# Substitutions at an antibody interface with the BamA POTRA domain

The target is a POTRA domain of outer membrane protein assembly factor BamA from Haemophilus influenzae.

Target sequence: AKLASLTFKGNESVSSSTLQEQMELQPDSWWKLWGNKFEGAQFEKDLQSIRDYYLNNGYAKAQITKTDVQLNDEKTKVNVTIDVNEG

Starting antibody Fv, numbered sequentially along each chain: VH: EVQLVQSGAEVKKPGSSVKVSCKASGGKFRRTLFSWVRQAPGQGLEWMGVIAPAKGKANYAQKFQGRVTITADESTSTAYMELSSLRSEDTAVYYCARHMYTKTGKFSIGYWGQGTLVTVSS VL: NFMLTQPHSVSESPGKTVTISCTRSSGSDDDYEFQWYQQRPGSAPTTVIYDNTDRPSGVPDRFSGSIDSSSNSASLTISGLKTEDEADYYCQSIDFDNSLPVFGGGTKLTVL

Folding the sequences together gives this model.
Amino acid sequence: AKLASLTFKGNESVSSSTLQEQMELQPDSWWKLWGNKFEGAQFEKDLQSIRDYYLNNGYAKAQITKTDVQLNDEKTKVNVTIDVNEG
Amino acid sequence: EVQLVQSGAEVKKPGSSVKVSCKASGGKFRRTLFSWVRQAPGQGLEWMGVIAPAKGKANYAQKFQGRVTITADESTSTAYMELSSLRSEDTAVYYCARHMYTKTGKFSIGYWGQGTLVTVSS
Amino acid sequence: NFMLTQPHSVSESPGKTVTISCTRSSGSDDDYEFQWYQQRPGSAPTTVIYDNTDRPSGVPDRFSGSIDSSSNSASLTISGLKTEDEADYYCQSIDFDNSLPVFGGGTKLTVL
């Protein structure tokens, strides 16, 4: 399945753009430059990159509180939501 | 803060090539897209193509296919656009533009370089 | 396949509100993605609205964007108009069938 969207919640101080920059997984786009298959192993590495970003920037108590990975009915697309608590 | 600094103005003869550089700072170069957009004197904006530095892949507007090459160098955080077989109608200001992510993680042009004037005259 | 139509010029007094329209010529696609760029004379464009309604950091909230799917259009609204807002404004949308950004012809805003 391809990553169709990537949404962050709870990131009140750090922008969604900044958090997304820490990730290798990128949503599919009209630009057609690449397809990003959703891959669980890469997603876990990307979550660790987000945790590292928060730690390195003074958010020692930040946590990823929820990850929601939703397949569409055809099982061709994944919509991902990442909830954080910045502490 | 995101900044895009382009190379200086150039005067070129018909039939030659030009390569414009765009040095980016203030973000992760490999994790976004860079577009090239030109503006002829007194005219509107015309998209030429886009590159994803992390993938080394570019896509071009059909009008420029075969004449334009867009590249990126991650080690210097610099995107390049080379336009060959120049004609007088290629006289324009050439802009690089860095994309930003939307709320759903898609890409939209967010930041623009200062522009590079390329004048093609004999 | 489509064109974006903007008024050639608009004008309004300082402190007032102006709205600039951007209409797609055709299309049945419900996927609306509009951007707005400001270009002062002699300067590069700057993005003032992306993803229909969002402002990049540093753009004041007196700039707002909206869409109206029933008229296949987007609008840029500038309230509390300042003389520094005098510029050309370009809308941009996406032709998804051709994977191509499409720009409007631009609107010259005069602040009198």
């Amino acid at each position: 399945a391809k990553l169709a969207s990537l949404t962050f919640k709870g990131n009140e101080s750090v922008s969604s753009s900044t958090l997304q920059e820490q990730m290798e997984l990128q949503p599919d786009s009209w630009w057609k430059l690449w397809g990003n298959k959703f891959e669980g192993a890469q997603f876990e590495k990307d979550l660790q990159s987000i945790r590292d970003y928060y730690l390195n920037n003074g958010y020692a108590k930040a946590q990823i509180t929820k990850t929601d990975v939703q397949l569409n009915d055809e099982k061709t697309k994944v919509n991902v939501t990442i909830d954080v608590n910045e502490g | 803060e995101v900044q895009l600094v382009q190379s200086g103005a150039e005067v070129k003869k018909p039939g030659s090539s030009v390569k414009v550089s765009c040095k980016a700072s203030g973000g992760k170069f490999r994790r976004t897209l860079f577009s090239w957009v030109r503006q002829a004197p007194g005219q509107g904006l015309e998209w030429m193509g886009v590159i994803a530095p992390a993938k080394g892949k570019a896509n071009y507007a059909q009008k420029f296919q075969g004449r334009v090459t867009i590249t990126a160098d991650e080690s210097t955080s610099t995107a390049y656009m080379e336009l060959s077989s120049l004609r007088s109608e290629d006289t324009a200001v050439y802009y690089c533009a860095r994309h930003m992510y939307t709320k759903t993680g898609k890409f939209s042009i967010g930041y623009w370089g200062q522009g590079t004037l390329v004048t093609v005259s004999s | 396949n489509f064109m974006l139509t903007q008024p050639h010029s608009v004008s309004e007094s300082p402190g007032k509100t102006v709205t600039i329209s951007c209409t797609r010529s055709s299309g049945s696609d419900d996927d609306y993605e509009f951007q707005w760029y400001q270009q002062r004379p002699g300067s590069a464009p700057t993005t003032v609205i992306y993803d229909n309604t969002d402002r990049p950091s540093g753009v004041p909230d007196r700039f707002s964007g909206s869409i109206d799917s029933s008229s296949n259009s987007a609008s840029l609204t500038i309230s509390g108009l300042k003389t520094e807002d005098e510029a050309d404004y370009y809308c941009q949308s996406i032709d998804f069938d051709n994977s191509l950004p499409v720009f409007g012809g631009g609107t010259k805003l005069t602040v009198l």

All structures and binding outcomes described here are computed predictions, not measurements.

## The CDR3 loops

The first variant combines heavy-chain F107Q in CDR-H3 with light-chain I94D/P101M in CDR-L3, and is predicted to perform like the starting design, which remains the current lead. Two hydrophobic side chains become polar or charged, and a rigid proline becomes a flexible methionine. Neither antibody can be placed reliably on the target, so contacts offer no explanation.

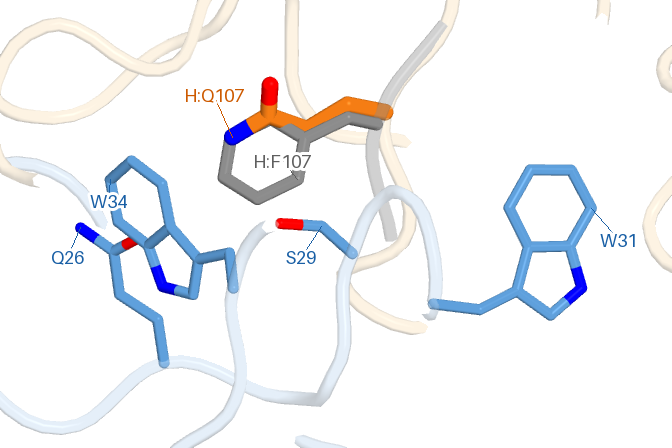
Heavy-chain F107Q with target Q26, S29, W31 and W34; close-ups show the old side chain in gray, the new one in orange and target residues in blue. Here and below, any dashes link polar atoms that lie close in one sampled model; a bond that most other predictions lack is treated as absent in the text.

Predicted binding by the heavy-chain K103M variant trails that of the current lead. Methionine preserves much of the length of this CDR-H3 lysine while removing its charge. With the binding geometry uncertain before and after, the loss cannot be traced to a particular interaction.

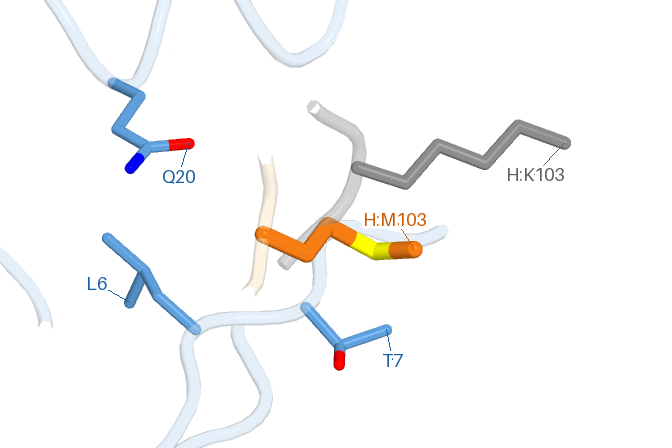
Heavy-chain K103M with target L6, T7 and Q20, the old binder superimposed on the new pose.

Against the current lead, heavy-chain H99I/K103S/T104I likely loses on modelled binding. Branched hydrocarbon side chains replace two polar residues in CDR-H3, and the lysine shortens to serine. No dependable arrangement of the complex emerges, and the three effects cannot be separated.

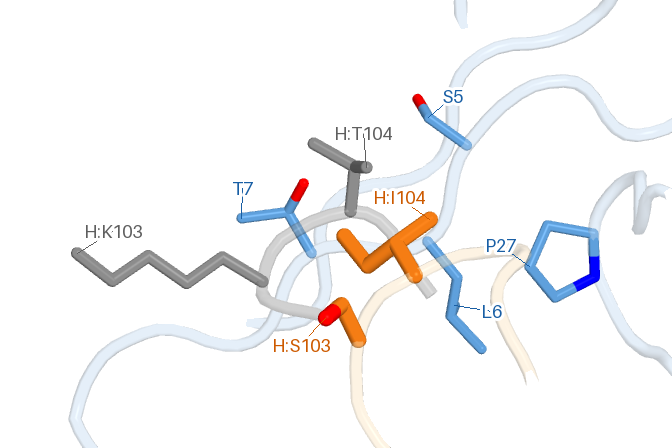
Heavy-chain T104I and K103S with target S5, L6, T7 and P27.

With heavy-chain Y101R, computed binding holds steady, and the starting design is retained. The substitution exchanges an aromatic ring in CDR-H3 for a long cationic side chain, but the antibody's position on the target remains unresolved.

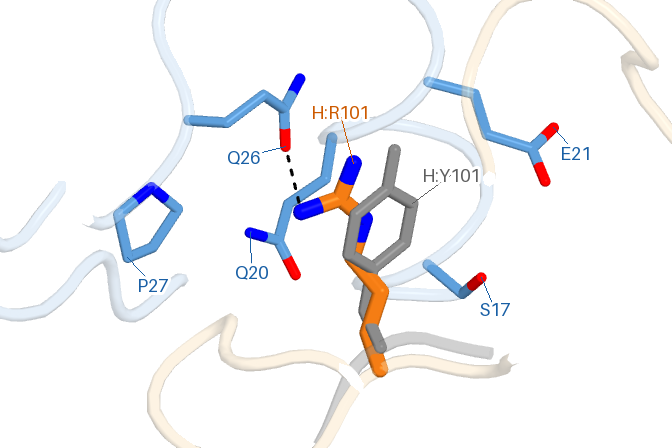
Heavy-chain Y101R with target S17, Q20, E21, Q26 and P27.

Following heavy-chain F107Q and light-chain I94Y/F96K, the antibody is predicted to bind far more strongly, and this variant becomes the current lead. A well-defined complex now appears. Heavy-chain Q107 makes a backbone hydrogen bond to target W31, light-chain Y94 rests against target W30 and W31, and light-chain K96 lies along target W30.

Both tryptophans belong to a target loop, and their broad rings plausibly suit an aromatic partner or the long hydrocarbon stem of lysine. F107Q brings no gain alongside I94D/P101M, which suggests that the accompanying light-chain residues matter.

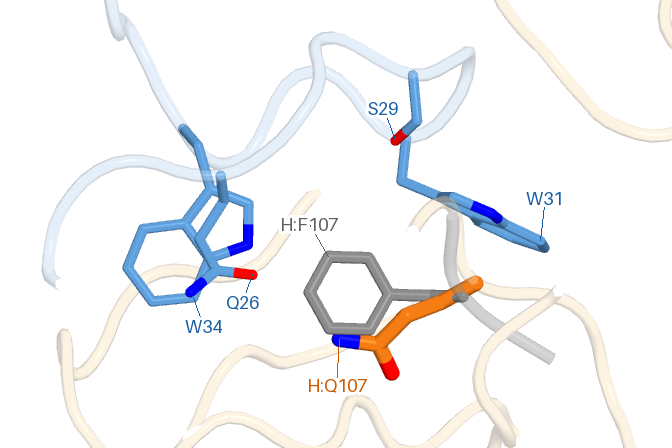
Heavy-chain F107Q with target Q26, S29, W31 and W34.

## CDR-H1 and the neighbouring loops

Heavy-chain K28H/R31L/T104Q is judged a large loss for predicted binding. In CDR-H1, R31 forms a salt bridge with target E24 and a hydrogen bond to the backbone of target M23. Leucine can supply neither and settles against target E21 and Q22. Heavy-chain H28 meets target E21 more closely than lysine does, while Q104 in CDR-H3 preserves the backbone pairing with target L6.

Elsewhere, heavy-chain R98 gains a salt bridge to target E21, but heavy-chain N59 and G105 lose hydrogen bonds. Removal of R31 is a plausible cause of the decline, although it is not tested alone.

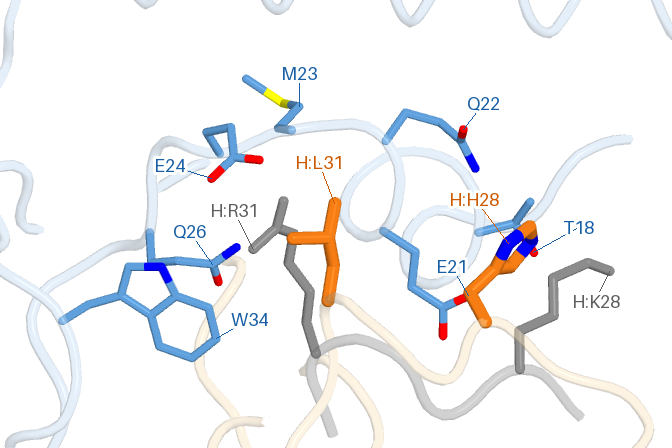
Heavy-chain R31L and K28H with target T18, E21, Q22, M23, E24, Q26 and W34.

The variant carrying heavy-chain L33V/K106N and light-chain S99I is predicted to underperform the current lead by a wide margin. In CDR-H1, valine keeps the leucine's contact with target W31 but no longer reaches target L33. Heavy-chain position 106 stays peripheral, and light-chain position 99 moves from target K32 to W31. Heavy-chain W47 and V50 both lose their packing against target W31, suggesting that the combination disturbs the hydrophobic seat for this ring.

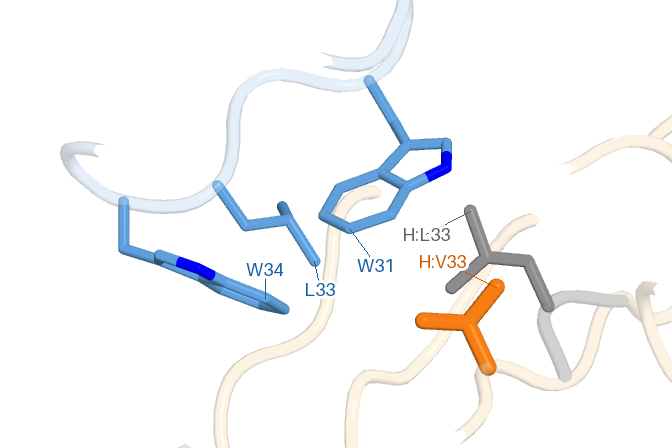
Heavy-chain L33V with target W31, L33 and W34.

Modelled binding by the heavy-chain L33A variant resembles that of the current lead, and the substitution is not adopted. Like valine, alanine retains target W31 and gives up target L33. Heavy-chain V50 and K57 also release target L33, while heavy-chain K28 gains hydrogen bonds to target E21 and Q22, perhaps in compensation. Shortening the side chain at heavy-chain position 33 therefore seems insufficient to explain the preceding variant's large loss.

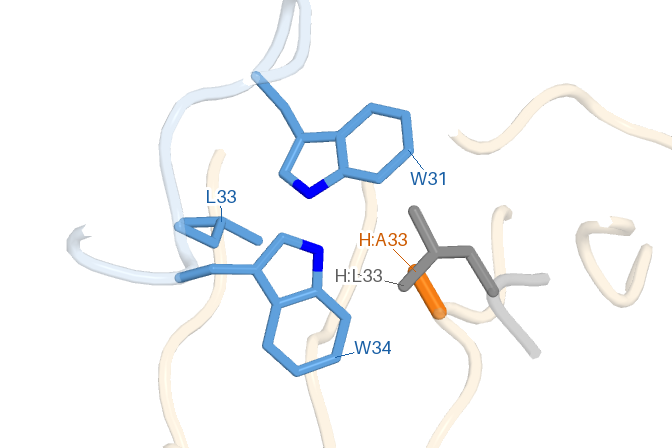
Heavy-chain L33A with target W31, L33 and W34.

Against the current lead, light-chain Y94I likely loses on computed binding. This reversion isolates one of the lead's three substitutions. Isoleucine still contacts target W30 and W31, so the tyrosine's advantage may lie in the quality of packing, since a flat ring offers tryptophan a broader surface than a branched chain does. Heavy-chain T104 also loses contact with target S5. The tyrosine is kept.

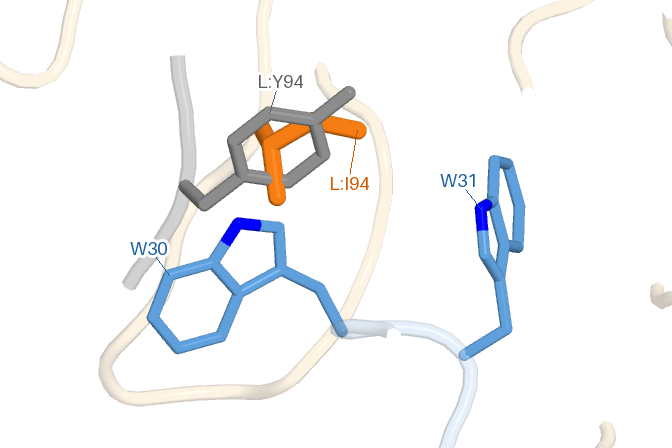
Light-chain Y94I with target W30 and W31.

With heavy-chain R31W/K103L/G105I, predicted binding drops sharply, and the complex can no longer be modelled with confidence. Tryptophan cannot reproduce the arginine's salt bridge to target E24. In CDR-H3, K103 only grazes target L6 and T7, whereas G105 makes a backbone hydrogen bond to target Q20. Glycine permits close approaches and backbone angles that isoleucine disfavours, so both lost charge pairing and loop distortion could contribute.

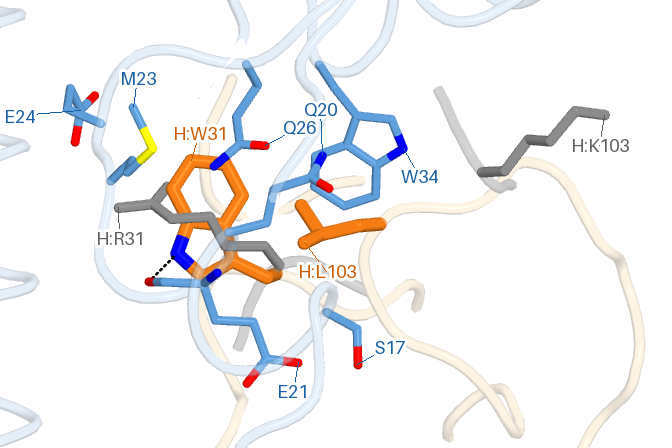
Heavy-chain R31W and K103L with target S17, Q20, E21, M23, E24, Q26 and W34.

## CDR-H2 and the edge of CDR-L3

Heavy-chain A52L/K103M with light-chain D95F counts as a loss for predicted binding. In CDR-H2, A52 fits against target L33 and W34, whereas the larger leucine contacts only W34. The antibody shifts, bringing heavy-chain V50 and K57 onto target W34 and drawing heavy-chain L33 away from target W31 and L33. Heavy-chain position 103 remains marginal, and light-chain position 95 has no persistent contact with either side chain. Crowding by the new leucine is possible, but K103M is also unfavourable alone in the starting design.

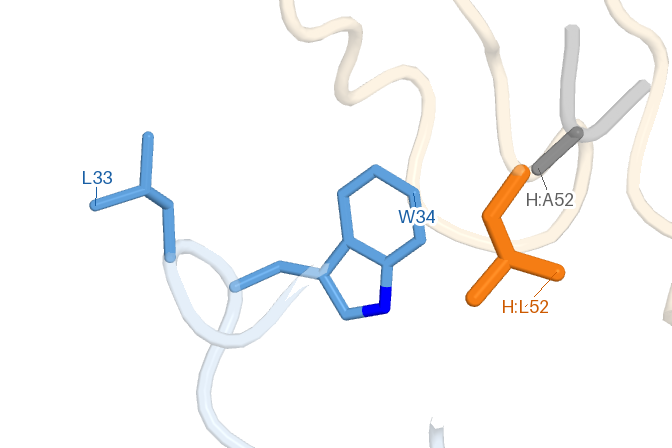
Heavy-chain A52L with target L33 and W34.

The variant combining heavy-chain A52N/A58T with light-chain L100V slightly outperforms the current lead in the predictions and takes its place. Heavy-chain N52 contacts target W34, without the alanine's packing on target L33. Heavy-chain T58 only brushes target L33, as alanine does, and light-chain position 100 still lacks a steady partner. Heavy-chain K28 gains a hydrogen bond to target Q22, while heavy-chain K55, N59 and T104 lose interactions. These mixed changes do not clearly explain the small gain.

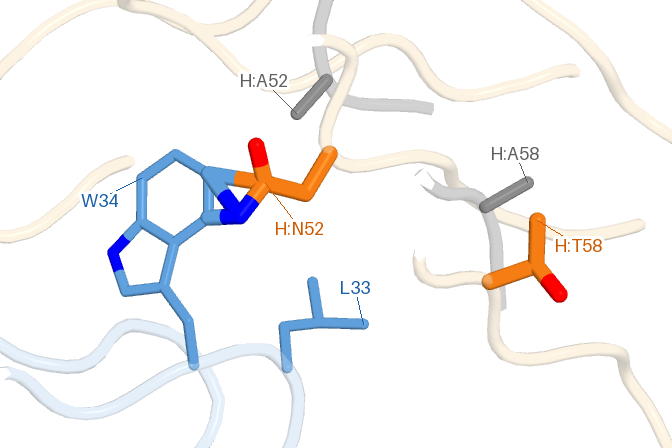
Heavy-chain A52N and A58T with target L33 and W34.

## The heavy-chain face from target strand to target loop

Computed binding by the heavy-chain T104N variant resembles that of the current lead, which keeps its threonine. Both residues pair backbone to backbone with L6 in a target strand, an interaction that should depend little on the side chain. New contacts from light-chain E33 to target W30 and from light-chain S99 to target K32 bring no evident advantage.

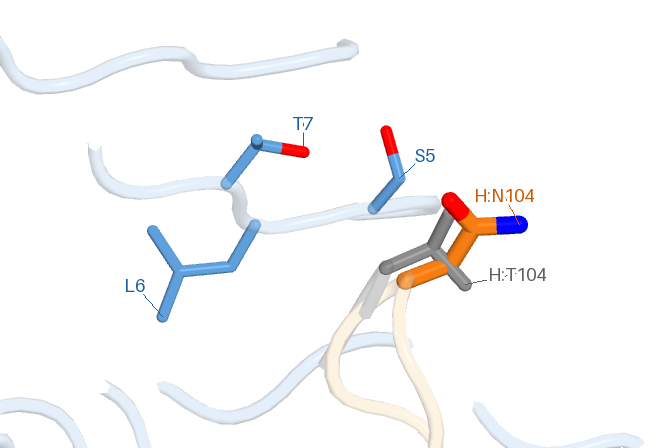
Heavy-chain T104N with target S5, L6 and T7.

Against the current lead, heavy-chain G27K is expected to lose on binding. The CDR-H1 glycine lies just within reach of E21 in the target helix, and lysine finds no lasting partner despite its complementary charge. The adjacent heavy-chain K28 loses its hydrogen bond to target Q22, and heavy-chain K57 leaves target L33, although contacts form with target S5 and S29. Glycine may support a loop shape that positions its neighbour.

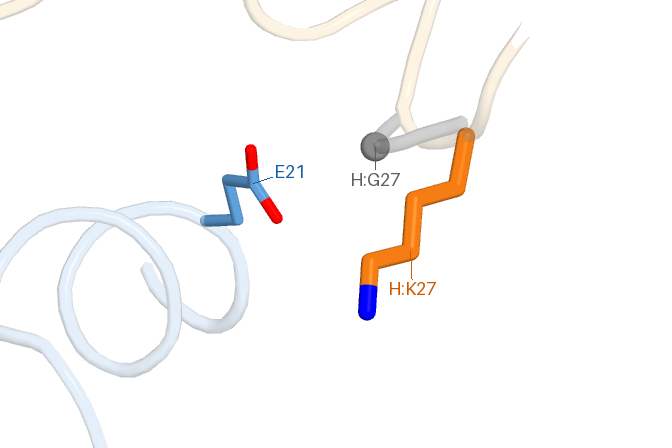
Heavy-chain G27K with target E21.

Following heavy-chain L33A, now made in the lead that carries N52, the antibody is predicted to bind more strongly, and the variant becomes the current lead. Here the leucine contacts target L33 and W34, and alanine retains only W34. Heavy-chain Q107 gains packing against target W34, and light-chain S99 gains a hydrogen bond to target K32.

The smaller side chain may let the target loop settle closer to CDR-H3. Because the same substitution is neutral in the previous lead, where the leucine faces target W31 and L33, its benefit appears to depend on the surrounding residues.

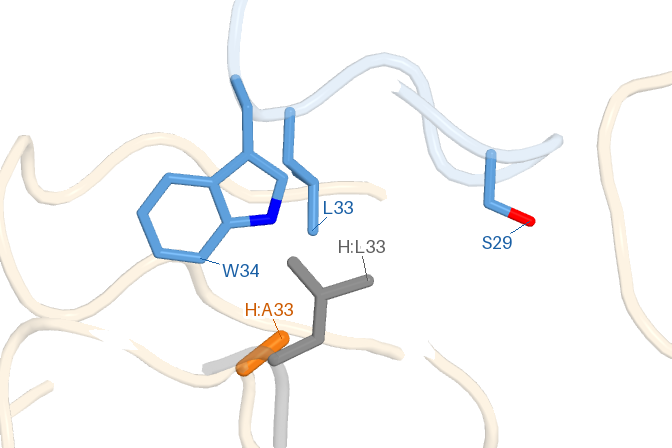
Heavy-chain L33A with target S29, L33 and W34.

Heavy-chain T104V/Q107F with light-chain K96I amounts to a large loss for modelled binding. Heavy-chain V104 maintains the backbone pairing with target L6, and light-chain I96 still meets target W30. Heavy-chain F107 lies against target S29 and W34 but lacks the glutamine's backbone hydrogen bond to target W31, perhaps because the ring displaces the loop. In CDR-H1, K28 also disengages from target E21 and Q22. All three substitutions increase hydrophobicity, and none can be blamed individually.

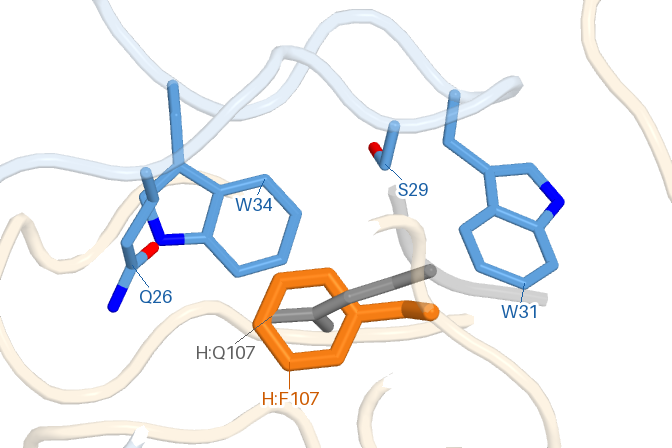
Heavy-chain Q107F with target Q26, S29, W31 and W34.

With heavy-chain N52P/K55Y/T104D, predicted binding holds steady, and the current lead is retained. In that lead, heavy-chain N52 packs against target L33 and W34 and hydrogen-bonds to the L33 backbone. Proline cannot donate this bond and contacts target W31 instead. Heavy-chain Y55, replacing an unengaged lysine, hydrogen-bonds to target E24 and the W34 backbone, while heavy-chain D104 preserves the pairing with target L6. The new interactions may offset the losses, which include the packing of heavy-chain W47 and V50 on target W31.

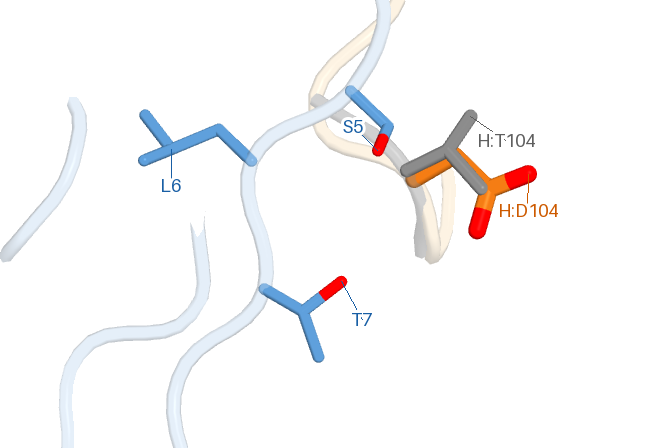
Heavy-chain T104D with target S5, L6 and T7.

## The complete interface

The best design overall carries heavy-chain L33A/A52N/A58T/F107Q and light-chain I94Y/F96K/L100V. It is predicted to bind far better than the starting design, and its interface is modelled with confidence.

Final sequence: VH: EVQLVQSGAEVKKPGSSVKVSCKASGGKFRRTAFSWVRQAPGQGLEWMGVINPAKGKTNYAQKFQGRVTITADESTSTAYMELSSLRSEDTAVYYCARHMYTKTGKQSIGYWGQGTLVTVSS VL: NFMLTQPHSVSESPGKTVTISCTRSSGSDDDYEFQWYQQRPGSAPTTVIYDNTDRPSGVPDRFSGSIDSSSNSASLTISGLKTEDEADYYCQSYDKDNSVPVFGGGTKLTVL

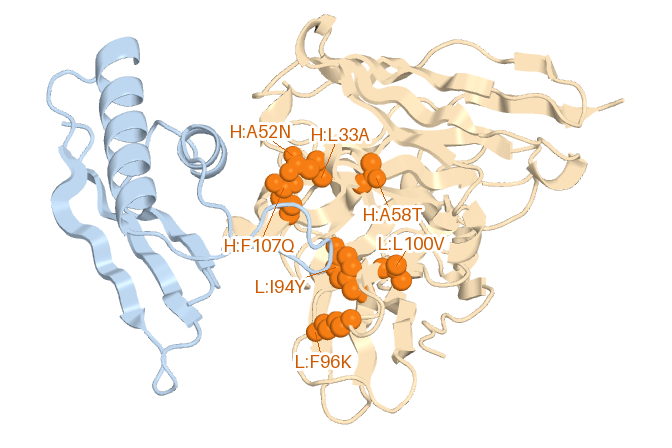
The whole final complex, with the target in pale blue, the binder in pale orange and side chains that differ from the start as orange spheres.

The predictions favour a binder that surrounds the target loop from W30 to W34. Light-chain position 94 does better with aromatic tyrosine than with isoleucine against target W30 and W31. Light-chain E33 and K96 also meet target W30, while heavy-chain W47, V50, H99 and I109 and light-chain P101 give target W31 a largely hydrophobic seat. Near target W34, the favoured combination is a small residue at heavy-chain position 33 with polar N52 and Q107, which both pack against the loop and hydrogen-bond to it.

Along target E21 to E24, the favoured design presents basic side chains at heavy-chain positions 28, 30 and 31, the latter two forming salt bridges with E24. CDR-H3 adds Y101 against the target helix, with backbone hydrogen bonds from G105 to target Q20 and from position 104 to target L6. Threonine and asparagine serve about equally at position 104.

The predictions disfavour lysine in place of heavy-chain G27 and methionine in place of heavy-chain K103. They also caution against bulky hydrophobic residues at heavy-chain positions 31, 52, 105 and 107, although that evidence comes from combined substitutions. Even beside a tryptophan-rich loop, they favour close fit and preserved polar contacts over a general increase in hydrophobicity.